The target is the bacterial Fe2+ transport system protein FeoA.

Target sequence: MIFRSRRAAKALAHHEHEIGCTSLCCAKSGQSLCVTRLCGGANECAKLRELGVREGALVTVLQHGTPILIRIDGARFGIGQSAAENVLCDVIG

Starting minibinder sequence: SSPKERFLDLFEEIEVGEGAVMTLKEQVEILERMAELLDPENRKEFQEALNAFREVVERGSEDDEELARVMKRMDDVKNRIVRKFIAELEAQQ

Structure prediction before any mutation:
């Protein structure tokens, strides 16, 4: 159905305009990332910032899965696909 | 709704919706609720993976590779069952 492909096309266009950026949902196990932008709703962003996921934060992806396991500042959390799609990052290692 | 549908609803809480961010203990809690909805055959395999994951979380292990291994095992079992239930429910239409 064309609505599913529209989401994929939108994600691709976004990627083309932000060289070096990726969404956390596409990060791979073992990658280290710097959070550049939180694009989610206000409540989601507030919860993420409360847990330390904010612009400038360093995140390690421990296991890409369902949910994605990350480490930030010594704490470990699971992040589901919808939340992770809205966390934009630069890969740093 | 049927136990399979409720299992899938809990899986969706992990992956979709605002606030799909959870601590390791919260993940164990939702997986335990998912296990209770399974038939005996699926529950045995699911519970074995969950027991391994729970033990690492409860011990407070700081070994990221150990945690990643038990989470991958848990994910593999969970996702296989999710796919099976989706296919079964779609076949009923």
């Amino acid at each position: 159905m064309i609505f599913r492909s529209r989401r994929a096309a939108k994600a691709l266009a976004h990627h083309e305009h932000e060289i070096g950026c990726t969404s956390l949902c596409c990060a791979k196990s073992g990658q280290s990332l710097c959070v550049t932008r939180l694009c989610g709703g206000a409540n989601e962003c507030a919860k993420l910032r409360e847990l330390g996921v904010r612009e400038g934060a360093l995140v390690t992806v421990l296991q890409h899965g369902t949910p994605i396991l990350i480490r930030i500042d010594g704490a470990r959390f699971g992040i589901g696909q919808s939340a992770a799609e809205n966390v934009l990052c630069d890969v740093i290692g | 709704s049927s136990p399979k549908e409720r299992f899938l609803d809990l899986f969706e809480e992990i992956e979709v919706g605002e606030g799909a961010v959870m601590t390791l203990k919260e993940q164990v809690e939702i997986l335990e609720r998912m296990a209770e909805l399974l038939d005996p055959e699926n529950r045995k395999e699911f519970q074995e993976a969950l027991n391994a994951f729970r033990e690492v979380v409860e011990r407070g292990s700081e070994d990221d590779e150990e945690l990643a291994r038990v989470m991958k095992r848990m994910d593999d079992v969970k996702n296989r069952i999710v796919r099976k239930f989706i296919a079964e429910l779609e076949a009923q239409q």

All structures and binding changes described here are computational predictions rather than measurements.

## Variant 1: V21S

The binder substitution V21S causes a large predicted loss, and the starting design remains the current lead. Val21 sits in a loop and nestles against target Leu48, Leu51 and Ile79, whereas serine only grazes Leu51. A small polar side chain probably leaves this hydrophobic patch poorly covered.

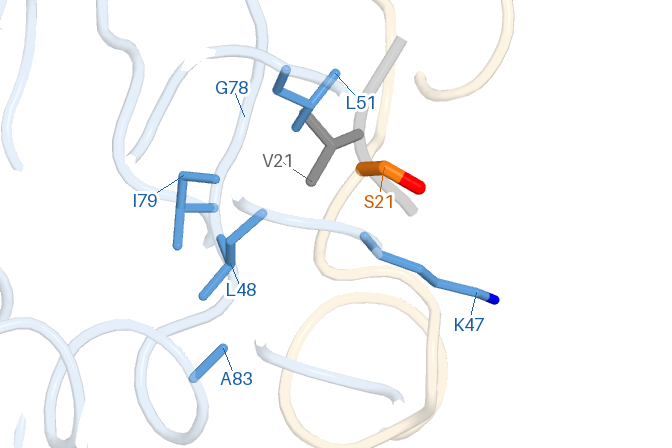
V21S near target Leu48, Leu51 and Ile79, with the old side chain gray, the new one orange and target residues blue. Dashes in these pictures mark polar contacts in a single prediction; a bond that most other predictions lack is treated as absent in the text.

## Variant 2: D64S

Predicted affinity falls sharply with D64S, in binder helix 4. Asp64 forms salt bridges with target Arg71 and Arg76 and rests against target Leu62. The variant cannot be placed reliably, so its contacts are unknown, but loss of the charge pairing is a likely cause.

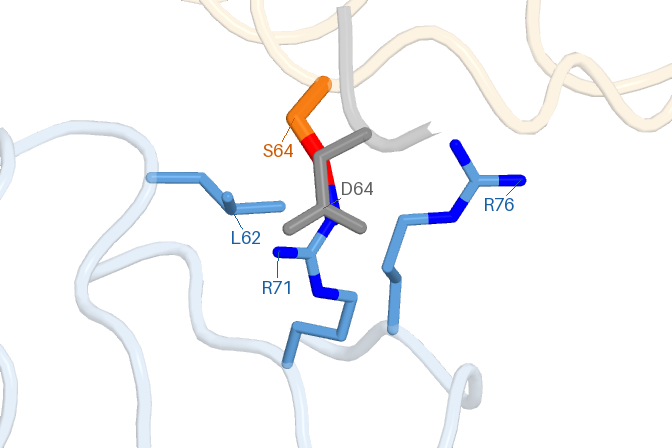
D64S with target Leu62, Arg71 and Arg76.

## Variant 3: L24V/D64P

L24V/D64P is a much poorer predicted binder than the current lead. In helix 2, Val24 keeps leucine's contact with target Arg76 and adds a main-chain hydrogen bond to it. Pro64, however, gives up the salt bridges and merely brushes target Gln63. The missing carboxylate is again a plausible cause, although neither substitution is tested alone.

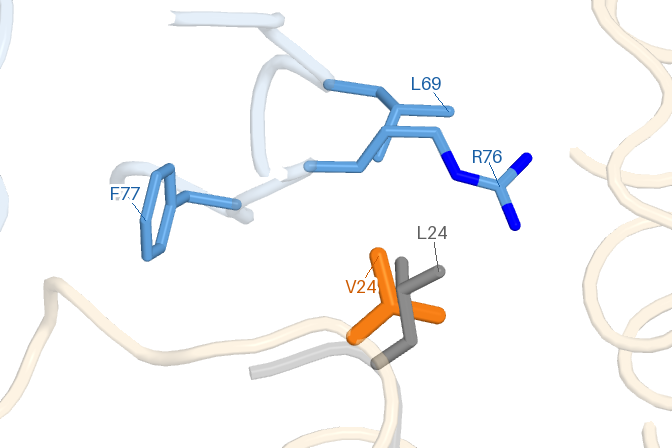
L24V with target Leu69, Arg76 and Phe77.

## Variant 4: A20G

A20G yields a predicted gain and becomes the current lead. Alanine and glycine at this loop position make the same main-chain hydrogen bond with target Gly80, and a bond from binder Gly17 to target Ser82 is lost. The contacts do not explain the gain; glycine may let the loop adopt a less strained conformation.

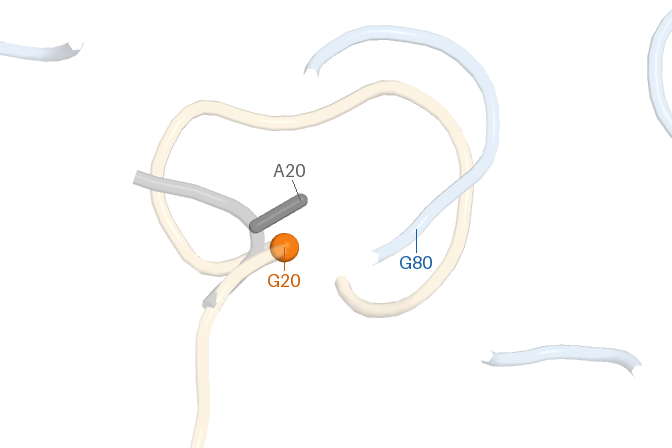
A20G beside target Gly80, with the old binder superimposed on the new pose.

## Variant 5: E15A/A87K

E15A/A87K is predicted to be neutral and is not retained. In helix 1, Ala15 still touches target Thr66 and pairs with the backbone of target Gln81, but loses glutamate's side-chain bond to Gln81 and the main-chain bond to target Ser82. Binder position 87 has no persistent contact in either form. The glutamate side chain thus appears dispensable.

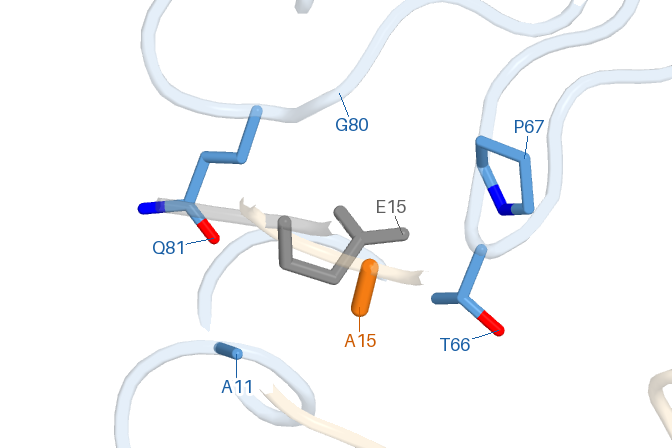
E15A with target Thr66, Pro67 and Gln81.

## Variant 6: V16A/F53L

With V16A/F53L, predicted affinity is essentially unchanged, and the current lead stands. Alanine removes the marginal contacts of binder Val16 with target Arg7, Ala11 and Ser82, while position 53 in helix 3 makes no lasting contact before or after. Binder Glu15 loses its main-chain bonds to target Gln81 and Ser82, perhaps offset by a new bond from binder Asp75 to target Thr66.

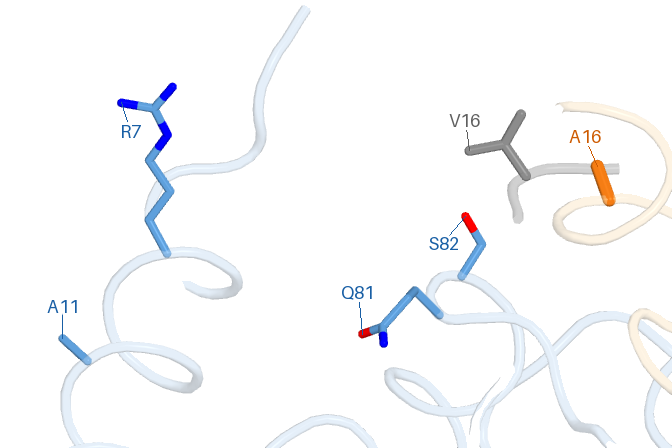
V16A with target Arg7, Ala11, Gln81 and Ser82.

## Variant 7: E18P/E62Q

The loop substitutions E18P/E62Q underperform in silico. Binder Glu62 forms a salt bridge with target Arg71, which neutral glutamine only skims, and Pro18 loses a faint contact with target Lys47. Either the missing charge or proline's restriction of the backbone could be responsible.

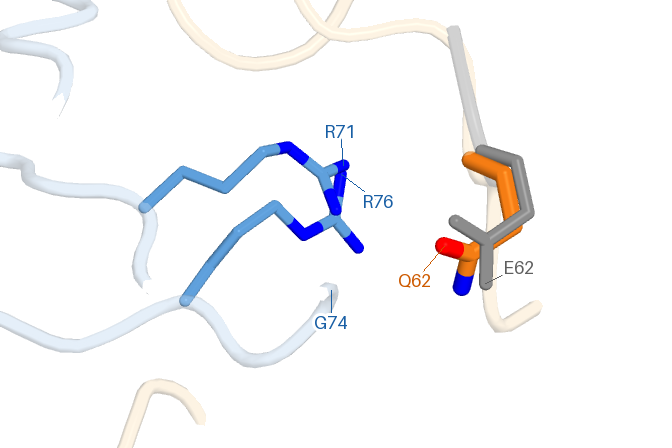
E62Q with target Arg71, Gly74 and Arg76.

## Variant 8: Q27Y

Q27Y, in helix 2, brings no appreciable predicted change and is not adopted. Like glutamine, tyrosine lies against target Pro67, and it adds a hydrogen bond to the backbone of target Thr66. Aromatic rings generally sit well on proline, but small packing losses at binder Ala68 and Asp75 may cancel any benefit here.

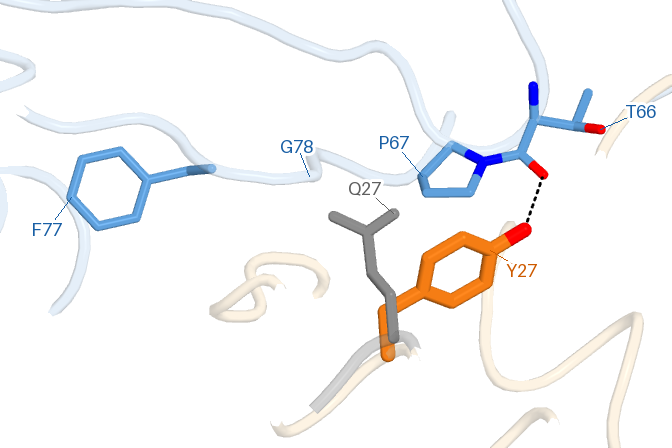
Q27Y with target Thr66, Pro67, Phe77 and Gly78.

## Variant 9: E18L/E62I

E18L/E62I is predicted to be deleterious. The backbone of binder Leu18 gains a hydrogen bond to target Lys47, but Ile62 cannot keep the salt bridge with target Arg71, and binder Glu15 loses its main-chain bonds. Together with variant 7, this suggests that the acid at position 62 is useful in the current lead, although position 18 changes in both.

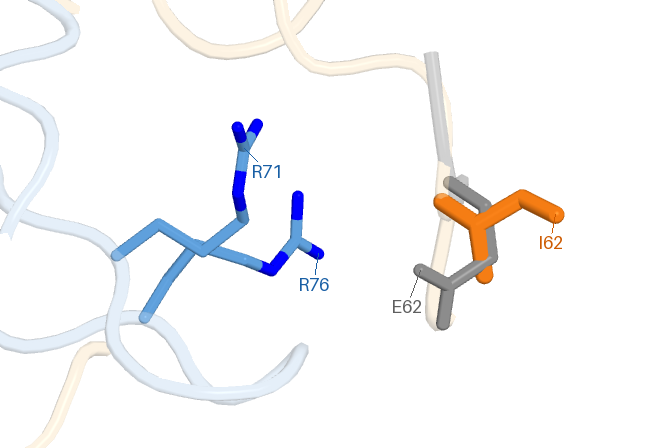
E62I with target Arg71 and Arg76.

## Variant 10: E15A/Q27Y

Predicted affinity rises with E15A/Q27Y, and both substitutions join A20G in the current lead. Ala15 keeps the main-chain bonds to target Gln81 and Ser82, and Tyr27 rests on target Pro67. Nearby, binder Phe11 and Ile14 now meet target Thr66, and binder Met22 reaches Pro67, although helix 4 sheds some contacts. Neither substitution gave a gain in its earlier setting, so the pair may cooperate to fit nonpolar side chains around this target loop.

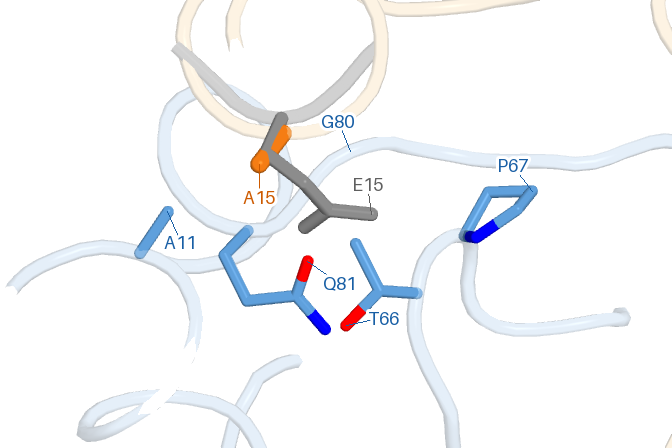
E15A with target Thr66, Pro67, Gly80 and Gln81.

## Variant 11: L24Q/D64M

A large predicted loss follows L24Q/D64M. No dependable pose emerges, so the new contacts cannot be described. Methionine cannot replace the charge pairing of Asp64 with target Arg71 and Arg76, consistent with variants 2 and 3. Placing polar Gln24 where leucine lay near target Leu69 may also contribute.

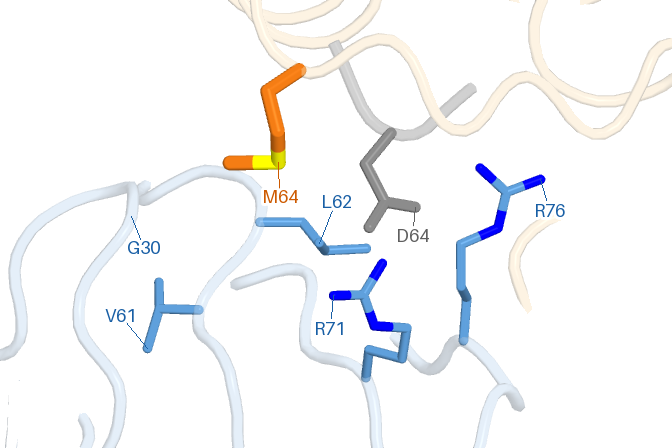
D64M with target Leu62, Arg71 and Arg76.

## Variant 12: R83K

R83K, in helix 4, performs on a par with the current lead in silico and is set aside. Arg83 contacts target Leu12 and forms a salt bridge with target Glu16, whereas lysine holds no stable contact. This ion pair therefore seems to contribute little.

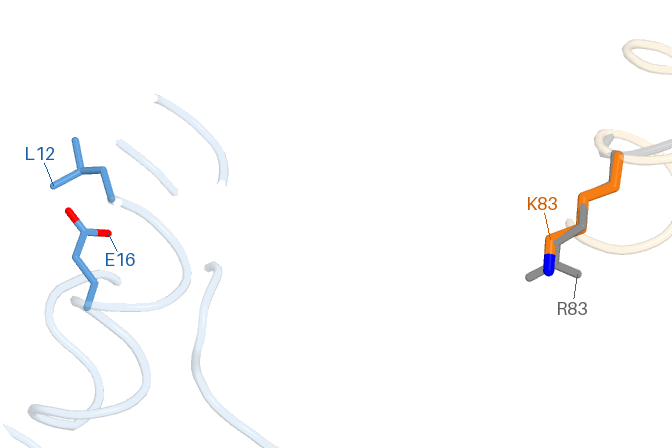
R83K with target Leu12 and Glu16.

## Variant 13: V16A/G19K

V16A/G19K outperforms the current lead in silico and replaces it. At the end of helix 1, Ala16 touches target Ser82 more lightly than valine did, while loop residue Lys19, like the glycine before it, scarcely reaches target Lys47. These contacts leave the gain unexplained. V16A was part of a neutral pair in variant 6, but the background differs, so neither substitution can be credited alone.

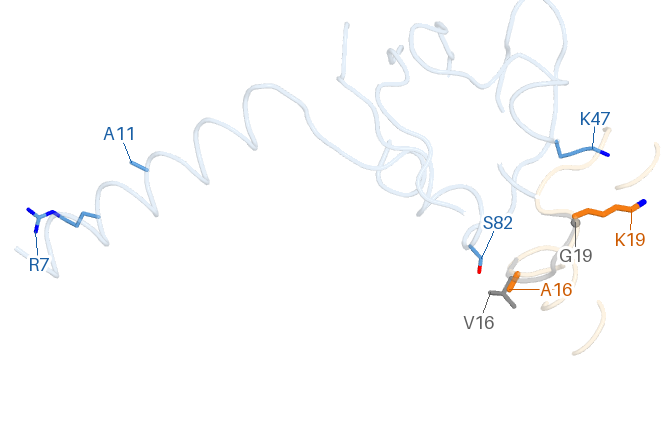
V16A/G19K with target Arg7, Ala11, Lys47 and Ser82.

## Variant 14: E62R/L67M

Predicted affinity holds steady with E62R/L67M, which is not carried forward. In the current lead, binder Glu62 no longer bridges to target Arg71, which may explain why reversing its charge is tolerated. Arg62 bonds to the backbone of target Gly74 and, through its own backbone, to target Arg76, but brings like charges close together. In helix 4, Met67 keeps leucine's contact with Arg76 and loses that with target Leu69, against which binder Leu24 now settles.

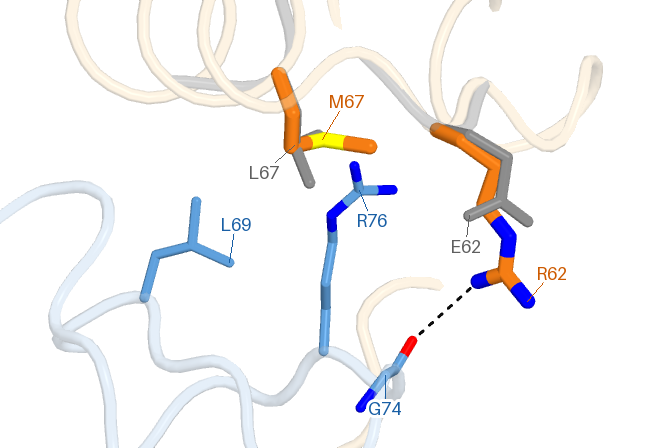
E62R/L67M with target Leu69, Gly74 and Arg76, the old binder overlaid on the new pose.

## Variant 15: D75L

D75L is neutral in silico, leaving the current lead in place. In helix 4, Asp75 lies against target Gly65 and hydrogen-bonds to the backbone of target Thr66. Leucine instead leans on Thr66, and binder Leu24 sits closer to the target, so added packing plausibly compensates for the lost bond.

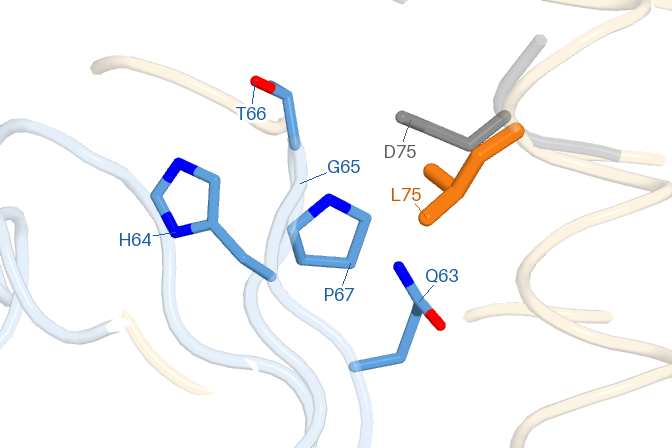
D75L with the target segment from Gln63 to Pro67.

## Variant 16: F11N/L24D

F11N/L24D is a poorer predicted binder. Asn11, in helix 1, loses the contact that phenylalanine makes with target Thr66. Asp24 only grazes target Arg76, forming no salt bridge despite its complementary charge. Both substitutions remove nonpolar surface, and either could account for the loss.

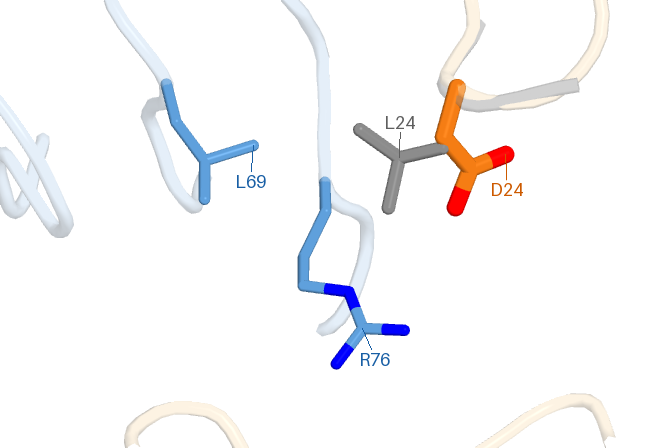
L24D with target Leu69 and Arg76.

## Variant 17: L24F/E62I

Predicted affinity falls steeply with L24F/E62I. Phe24 engages target Leu69, Arg76 and Phe77 more fully than leucine does, and Ile62, like glutamate, barely reaches Arg76. Binder Met71 loses contact with target Pro67, but the contacts do not readily explain so large an effect. The bulky ring may shift the binder's seating, although a cost from Ile62 cannot be excluded.

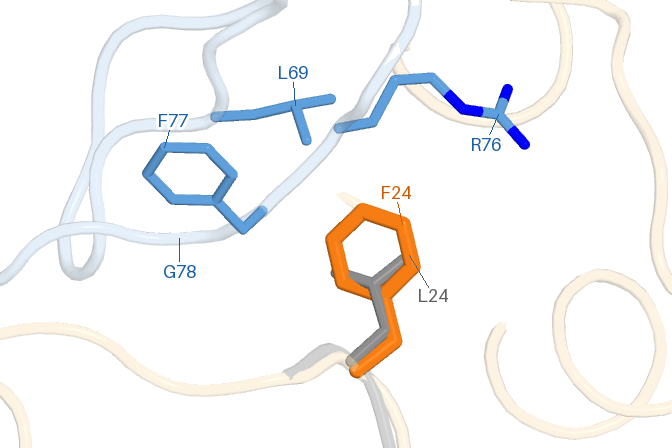
L24F with target Leu69, Arg76 and Phe77, the old binder superimposed on the new pose.

## Variant 18: L24H/K78H

L24H/K78H is predicted to be strongly deleterious. His24 lies against target Arg76, and His78, in helix 4, preserves lysine's hydrogen bond to the backbone of target Thr66. The contacts offer no clear cause. A ring at binder position 24 may fit poorly, as suggested by variant 17, but its effect is not isolated.

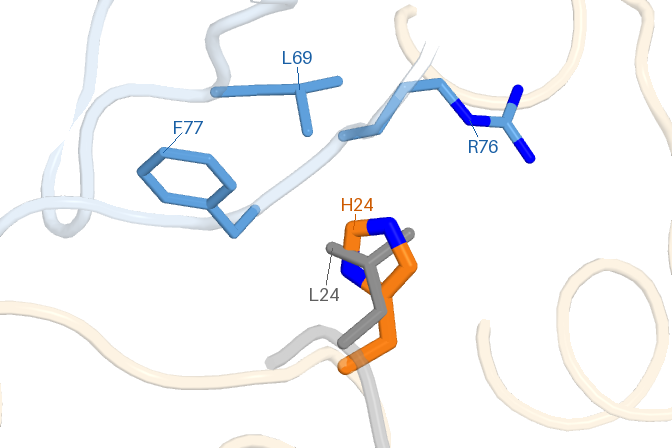
L24H with target Leu69, Arg76 and Phe77.

## Variant 19: A15R

A15R produces neither a clear predicted gain nor a loss, and alanine is kept. Arginine adds contacts with target Thr66 and Gln81 while preserving the main-chain bonds to target Gln81 and Ser82. This binder position appears to act mainly through its backbone.

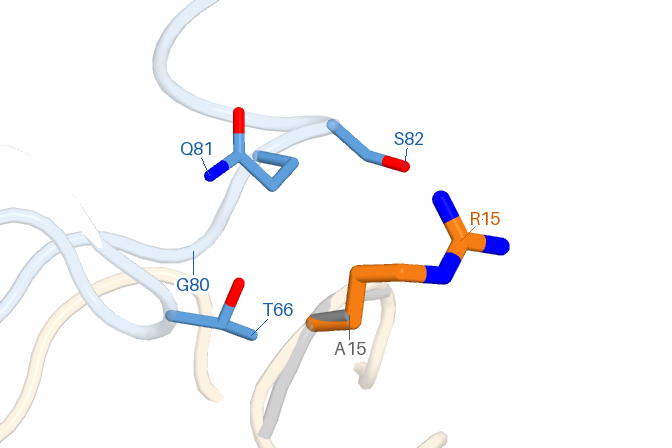
A15R with target Thr66, Gly80, Gln81 and Ser82.

## Final design and interface preferences

The best design is variant 13, which carries E15A/V16A/G19K/A20G/Q27Y and is a far better predicted binder than the starting design.

Final sequence: SSPKERFLDLFEEIAAGEKGVMTLKEYVEILERMAELLDPENRKEFQEALNAFREVVERGSEDDEELARVMKRMDDVKNRIVRKFIAELEAQQ

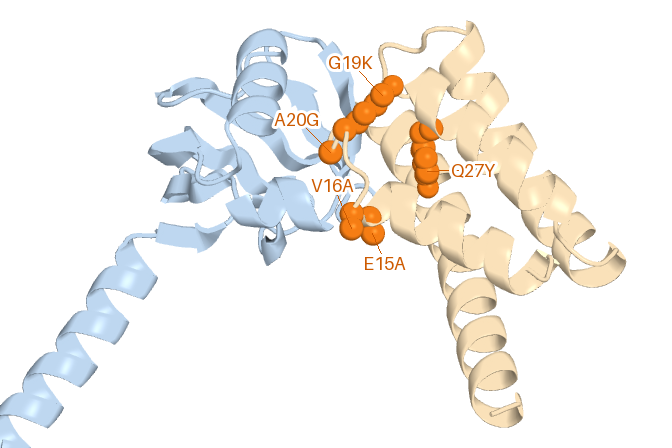
The final complex, with the target pale blue, the binder pale orange and side chains that differ from the start as orange spheres.

The predictions favor a binder with both a hydrophobic and an acidic anchor. Val21 supplies the former, covering target Leu48, Leu51, Phe77 and Ile79. On either side, binder Gly20 and Met22 make main-chain bonds to target Gly80 and Gly78, with glycine preferred over alanine at position 20. Asp64 supplies the acid, pairing with target Arg71 and Arg76, while binder Leu67 and Met71 cover target Leu69.

Around target Thr66 and Pro67, the favored arrangement uses nonpolar and aromatic side chains: binder Phe11, Ile14, Met22 and Tyr27. The tyrosine gives a predicted gain when paired with Ala15, whose backbone bonds to target Gln81 and Ser82. Binder Ala16 and Lys19 are also favored together, for unclear reasons, while arginine at 15, leucine at 75 and lysine at 83 are tolerated.

The predictions most clearly disfavor a small polar residue at binder position 21 and removal of the acid at 64. Leucine is also the safest choice at 24, since every replacement underperforms in silico, though always alongside a second substitution.